# Mutational analysis of a nanobody against a Serratia carbohydrate binding domain-containing protein

The target was a carbohydrate binding domain-containing protein from Serratia.

Target sequence: MSENLIKNGDFTKTKDNKVSGWAFSRAFGGLSEVIGEMEVKTKKPYCKVGSTETIRQPINIKSGKTYEISLNVCGELGGKISLNYHDDPQPLWDQTLPDEKKKNEWIEVKCTFNSPGEVKRGLELQIHGAPMANPDDTKKSFFNVADVLVYEVIK

Starting nanobody, numbered sequentially along its chain: QVQLVESGGGLVQAGGSLRLSCAASGRGSYKLQMGWFRQAPGKEREIVGAISSSGRSTYYADSVRGRVTISRDYAQNTVYLQMNSLKPEDTAVYYCAAFTDWRPYGGKYYFWGIYWGQGTQVTVSS

All structures and binding outcomes were computed predictions, and none was tested by experiment.

## 1. G28Y+Y115M

Binder G28, in CDR1, had no steady contact, while Y115, in CDR3, rested against target F28 and G29. Predicted binding became stronger, and this mutant became the incumbent. The new Y28 lay along target loop residues D87, D88 and P89, and M115 retained target F28. The added tyrosine surface plausibly helped, although neither mutation was tested alone.

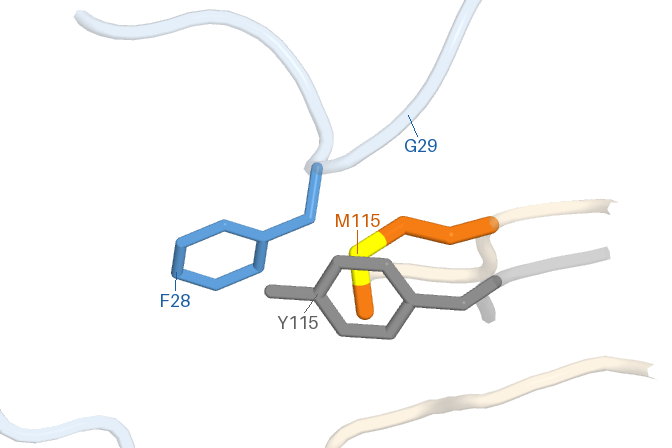
Y115M beside target F28 and G29, with the old side chain gray, the new one orange and target residues blue. In every panel, a dashed line is a polar contact in that particular model; a bond that most other predictions lack is treated as absent in the text.

## 2. Y28F+Y109A

Binder Y28 touched target D87, D88 and P89, whereas Y109, in CDR3, only grazed target M132 and A133. The mutant was predicted to bind more weakly than the incumbent. Both replacements kept the same neighbours, so the contacts did not explain the loss.

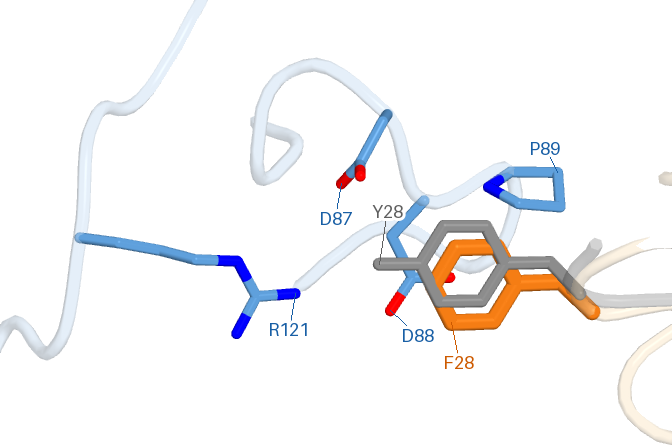
Y28F with target D87, D88, P89 and R121.

## 3. Y109T

Binder Y109, at the fringe of target M132 and A133, was next changed alone. Predicted binding was essentially unchanged, and the incumbent stayed. Threonine made the same marginal contact. The ring therefore seemed dispensable, casting suspicion on Y28F in the previous mutant, although alanine need not behave like threonine.

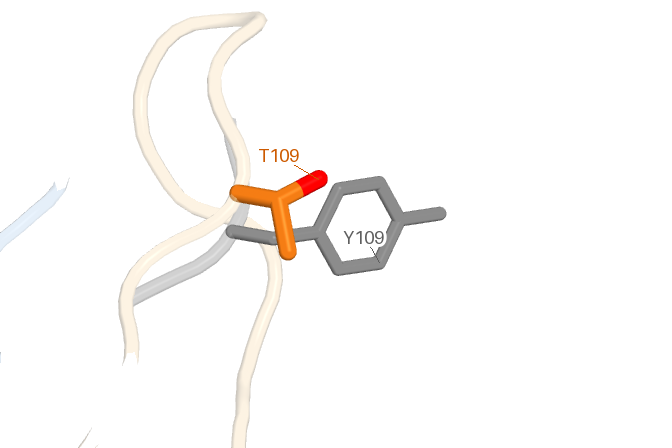
Y109T, with no target residue near enough to be drawn.

## 4. Y28N+R103I

Binder Y28 covered the target's D87–P89 loop, and R103, in CDR3, formed a salt bridge with target D99 while touching P131. Predicted binding was far weaker. The complex could not be modelled reliably, leaving the new contacts unknown. Isoleucine cannot form a salt bridge and asparagine offers less surface than tyrosine, so either might have contributed.

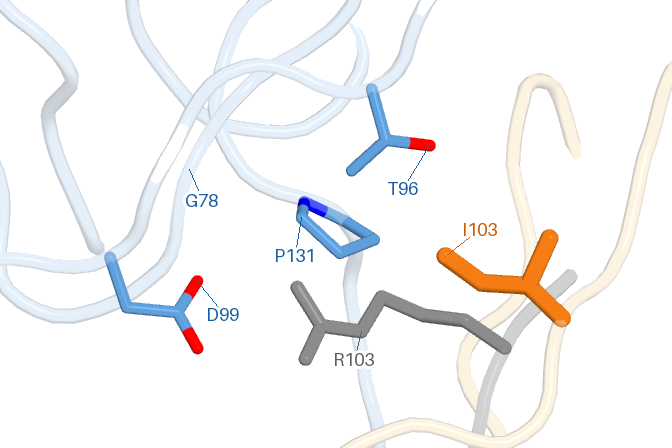
R103I overlaid on the incumbent's pose, with target G78, T96, D99 and P131.

## 5. L32E+D101F

In CDR1, binder L32 touched target P89; in CDR3, D101 paired with target K80, close to the like-charged D94. The two mutations greatly weakened predicted binding. No dependable pose emerged. Possible causes were a charge placed against the nonpolar proline ring and the loss of the lysine's salt bridge partner.

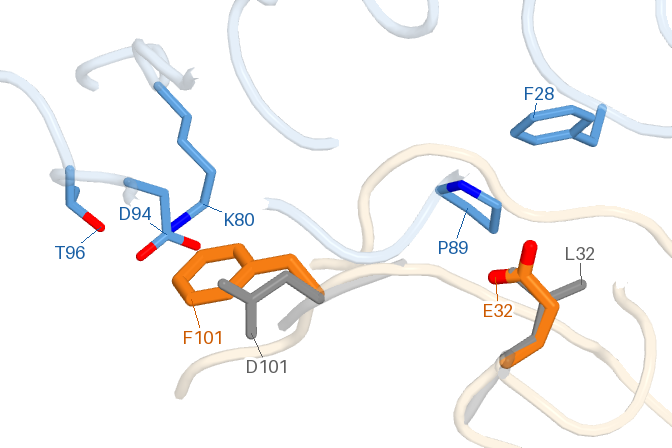
L32E+D101F overlaid on the incumbent's pose, with target F28, K80, P89, D94 and T96.

## 6. Y105P+I114K

Within CDR3, binder Y105 leaned on target L77, and I114 skimmed target A27 and F28. Much weaker binding was predicted, and the nanobody's placement was uncertain. Proline may have distorted the loop, or lysine may have brought charge into a largely nonpolar setting.

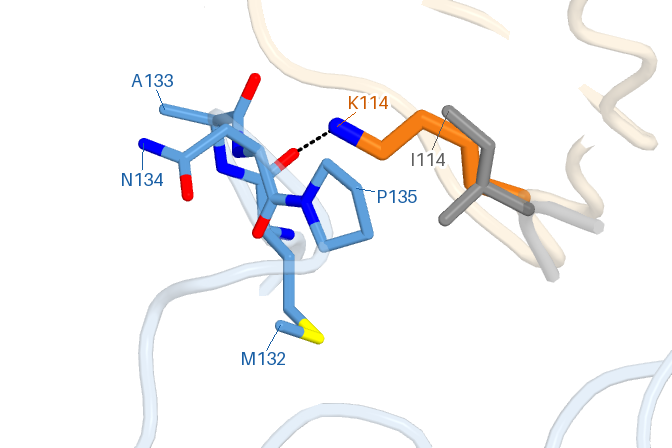
I114K with target M132, A133, N134 and P135.

## 7. Y110E+G113F

Binder Y110, in CDR3, spanned target L77, P131, M132 and A133, while nearby G113 scarcely reached target A27 and F28. This mutant's predicted binding fell far below the incumbent's. E110 lost target L77, and F113 met target M132. A carboxylate seemed ill suited to that hydrophobic patch, but this mutant alone could not separate the two effects.

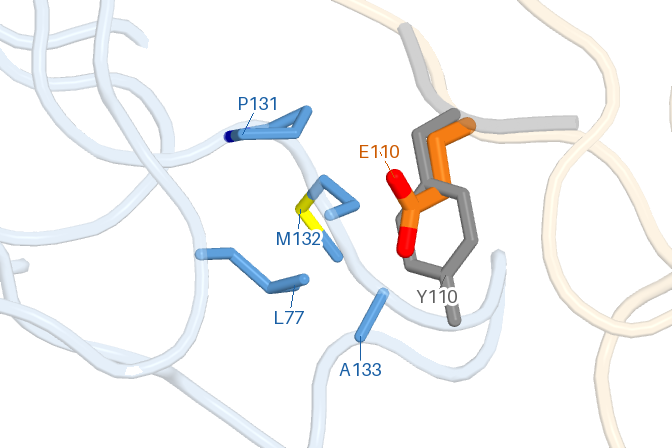
Y110E against target L77, P131, M132 and A133.

## 8. R103H

This mutation replaced only the binder arginine that bridged to target D99 and lay against P131. It left predicted binding far weaker, with no trustworthy pose. Histidine, shorter and mostly neutral, probably could not sustain the salt bridge.

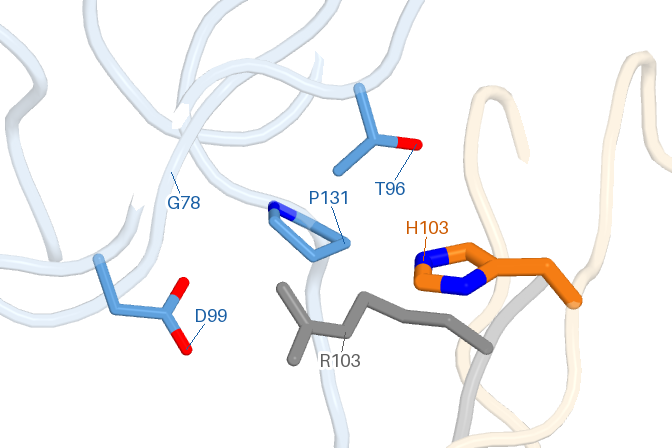
R103H overlaid on the incumbent's pose, with target G78, T96, D99 and P131.

## 9. L32I+D101Y

Binder L32 contacted target P89, and binder D101 was the charge partner of target K80. Predicted binding again weakened sharply, and no reliable contacts could be assigned. Both mutants with an aromatic residue at position 101 had now fared poorly, suggesting that the salt bridge outweighed any repulsion from target D94, though both also altered binder L32.

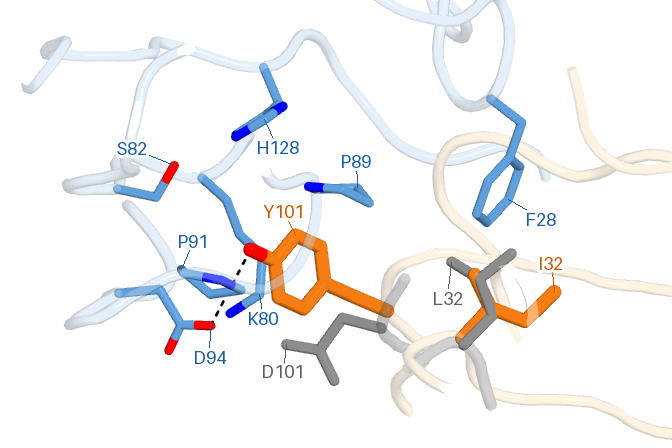
L32I+D101Y with target residues including F28, K80, P89 and D94.

## 10. K31R+Y105R

Binder K31, in CDR1, formed a salt bridge with target D88 and touched Q90; binder Y105 contacted target L77. The pair gave weaker predicted binding. Yet the old contacts persisted, R31 added a hydrogen bond to target Q90, and R105 gained a salt bridge with target D99. The contacts thus offered no explanation.

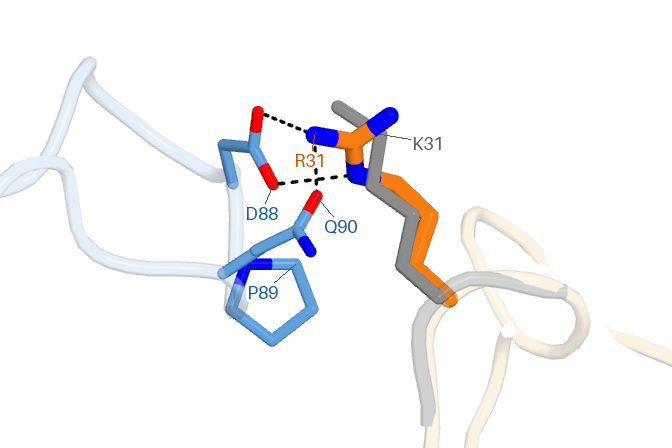
K31R beside target D88, P89 and Q90.

## 11. Y28L+L32M

Binder Y28 and L32 both met target P89, with Y28 also covering D87 and D88. Binding was predicted to weaken. L28 retained only target D88, and M32 contacted target F28 instead. Losing both contacts with the proline was a plausible cause.

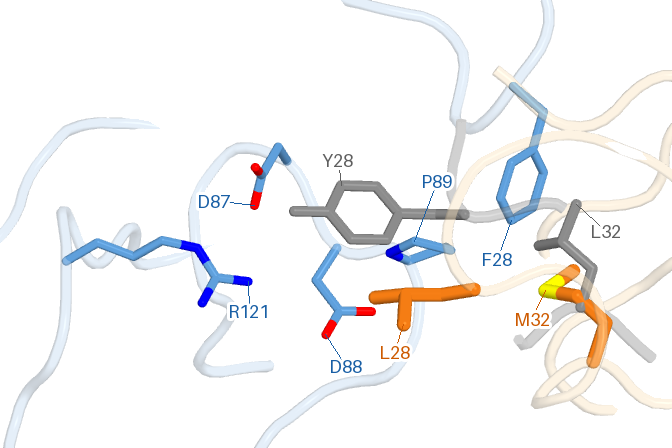
Y28L+L32M with target F28, D87, D88, P89 and R121.

## 12. Y105R

Binder Y105, which rested on target L77, was now mutated alone. Predicted binding stayed about level, so the mutation was not kept. Arginine preserved the L77 contact and formed a salt bridge with target D99, perhaps offsetting the lost ring. By inference, K31R was the likelier liability in mutant 10.

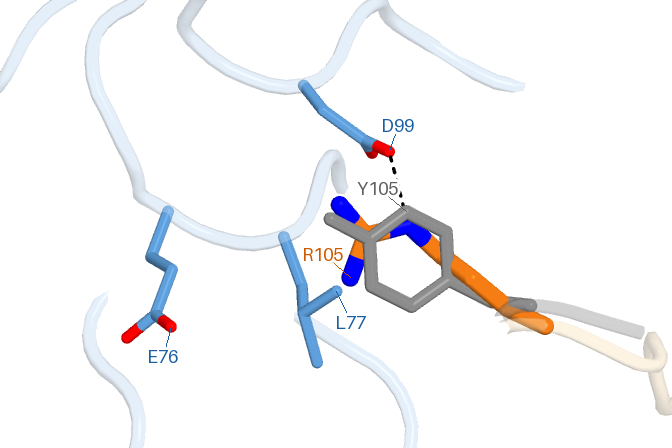
Y105R with target E76, L77 and D99.

## 13. L32I

Binder L32, adjoining target P89, was exchanged for its isomer. The result was weaker predicted binding. Like methionine before it, isoleucine touched target F28 rather than P89, suggesting that leucine's shape mattered beyond its hydrophobicity.

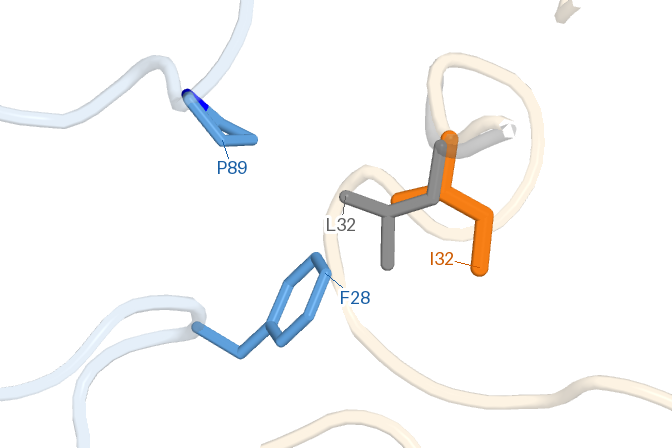
L32I with target F28 and P89.

## 14. Y110S+M115N

Binder Y110 covered target L77 and P131–A133, and binder M115 sat against target F28. Predicted binding was weaker than the incumbent's. S110 kept only target P131 and A133, while N115 merely brushed target G29. Both small polar residues gave up hydrophobic contact, which probably accounted for the decline.

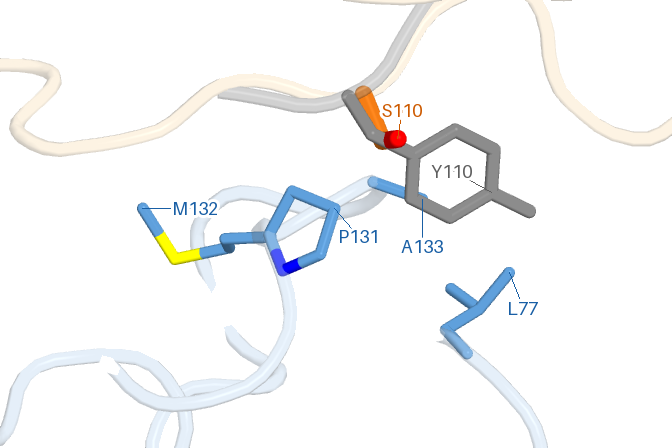
Y110S against target L77, P131, M132 and A133.

## 15. G113F

Binder G113, only loosely near target A27 and F28, was changed on its own. Predicted binding strengthened, and the mutant became the incumbent. F113 lay against target M132, N134 and P135. Elsewhere, binder framework residue R45 gained contact with target N134, and binder Y105 with target D99. The ring probably filled space that glycine had left empty, and its benefit pointed to Y110E as the harmful mutation in mutant 7.

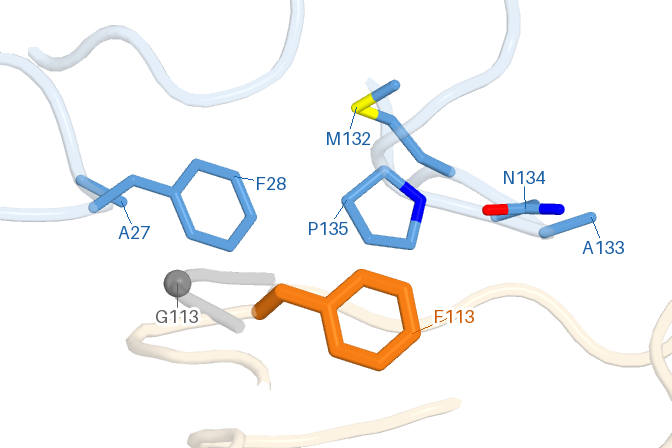
G113F with target A27, F28 and M132–P135.

## 16. R103W

In the new incumbent, binder R103 still engaged target D99 and P131. Tryptophan made predicted binding far weaker. It touched target T96 instead, and binder D101 no longer packed against target K80. The bulky neutral ring apparently both removed a charge pair and disturbed a neighbour.

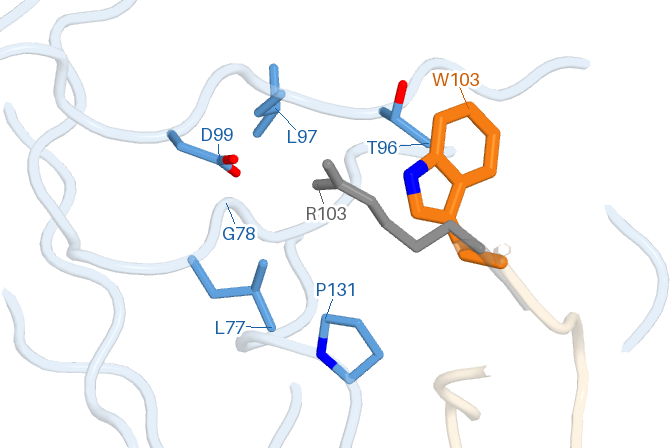
R103W with target residues including T96, D99 and P131.

## 17. R103K+M115W

Binder R103 met target D99 and P131, and binder M115 met target F28. Weaker binding was predicted for this pair. K103 kept the salt bridge and P131 contact and added target L77, whereas W115 found no steady partner. Retained charge may explain why the decline was milder than with other R103 replacements; the loss itself could have come from either mutation.

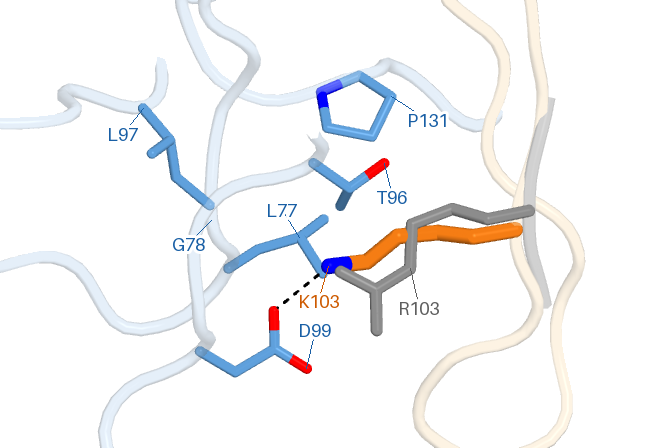
R103K with target residues including L77, D99 and P131.

## 18. F111Q

Binder F111, in CDR3, shared a backbone-to-backbone hydrogen bond with target M132. Predicted binding became much weaker. That bond survived, but binder R45 and F113 lost target N134, and binder Y105 lost target D99. The phenylalanine may therefore have supported the loop shape that positioned other residues.

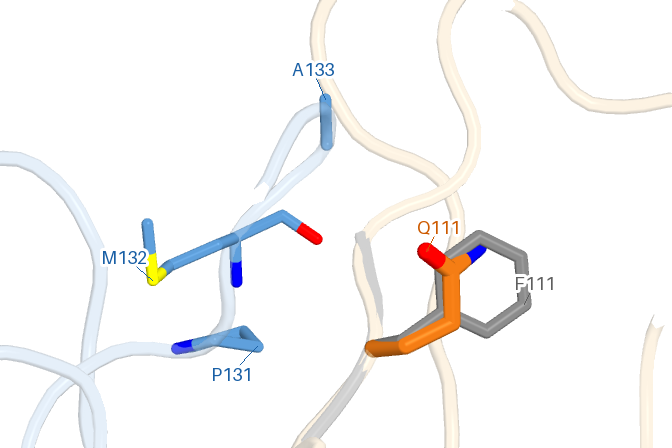
F111Q beside target P131, M132 and A133.

## The resulting design and the target's preferences

The best design was mutant 15, carrying G28Y+G113F+Y115M. Its interface was modelled with confidence, and its predicted binding was far stronger than that of the starting nanobody.

Final sequence: QVQLVESGGGLVQAGGSLRLSCAASGRYSYKLQMGWFRQAPGKEREIVGAISSSGRSTYYADSVRGRVTISRDYAQNTVYLQMNSLKPEDTAVYYCAAFTDWRPYGGKYYFWFIMWGQGTQVTVSS

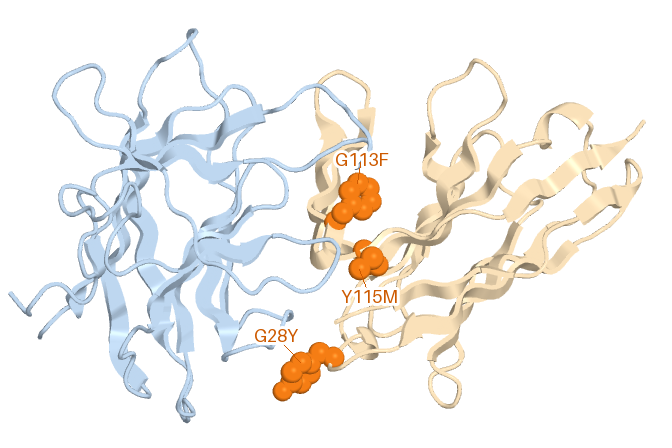
The final complex, with the target pale blue, the binder pale orange and the mutated side chains as orange spheres.

The predictions favored a CDR3 that covered the target's nonpolar loop surfaces with large side chains. Binder Y110 spanned target L77 and P131–A133, F113 extended coverage to target P135, and M115 met target F28. Binder W112, against target G79, K80 and P131, and W116, against target F28 and P135, also lined the interface but were never varied. Binder F111 and I114 supplied backbone hydrogen bonds to target M132 and F28, respectively. In CDR1, tyrosine at 28 and leucine at 32 were preferred around target P89.

The favored design also paired charges: binder R103 with target D99, D101 with target K80, K31 with target D88, and R45 with target D136. The evidence was clearest for a long, positive side chain at 103.

Binder positions 105 and 109 tolerated arginine and threonine, respectively. The predictions argued against removing the charge at 103, replacing the ring at 111 with glutamine, or reshaping L32. Less directly, the double mutants argued against small polar or acidic residues at 110, aromatic residues at 101 and arginine at 31.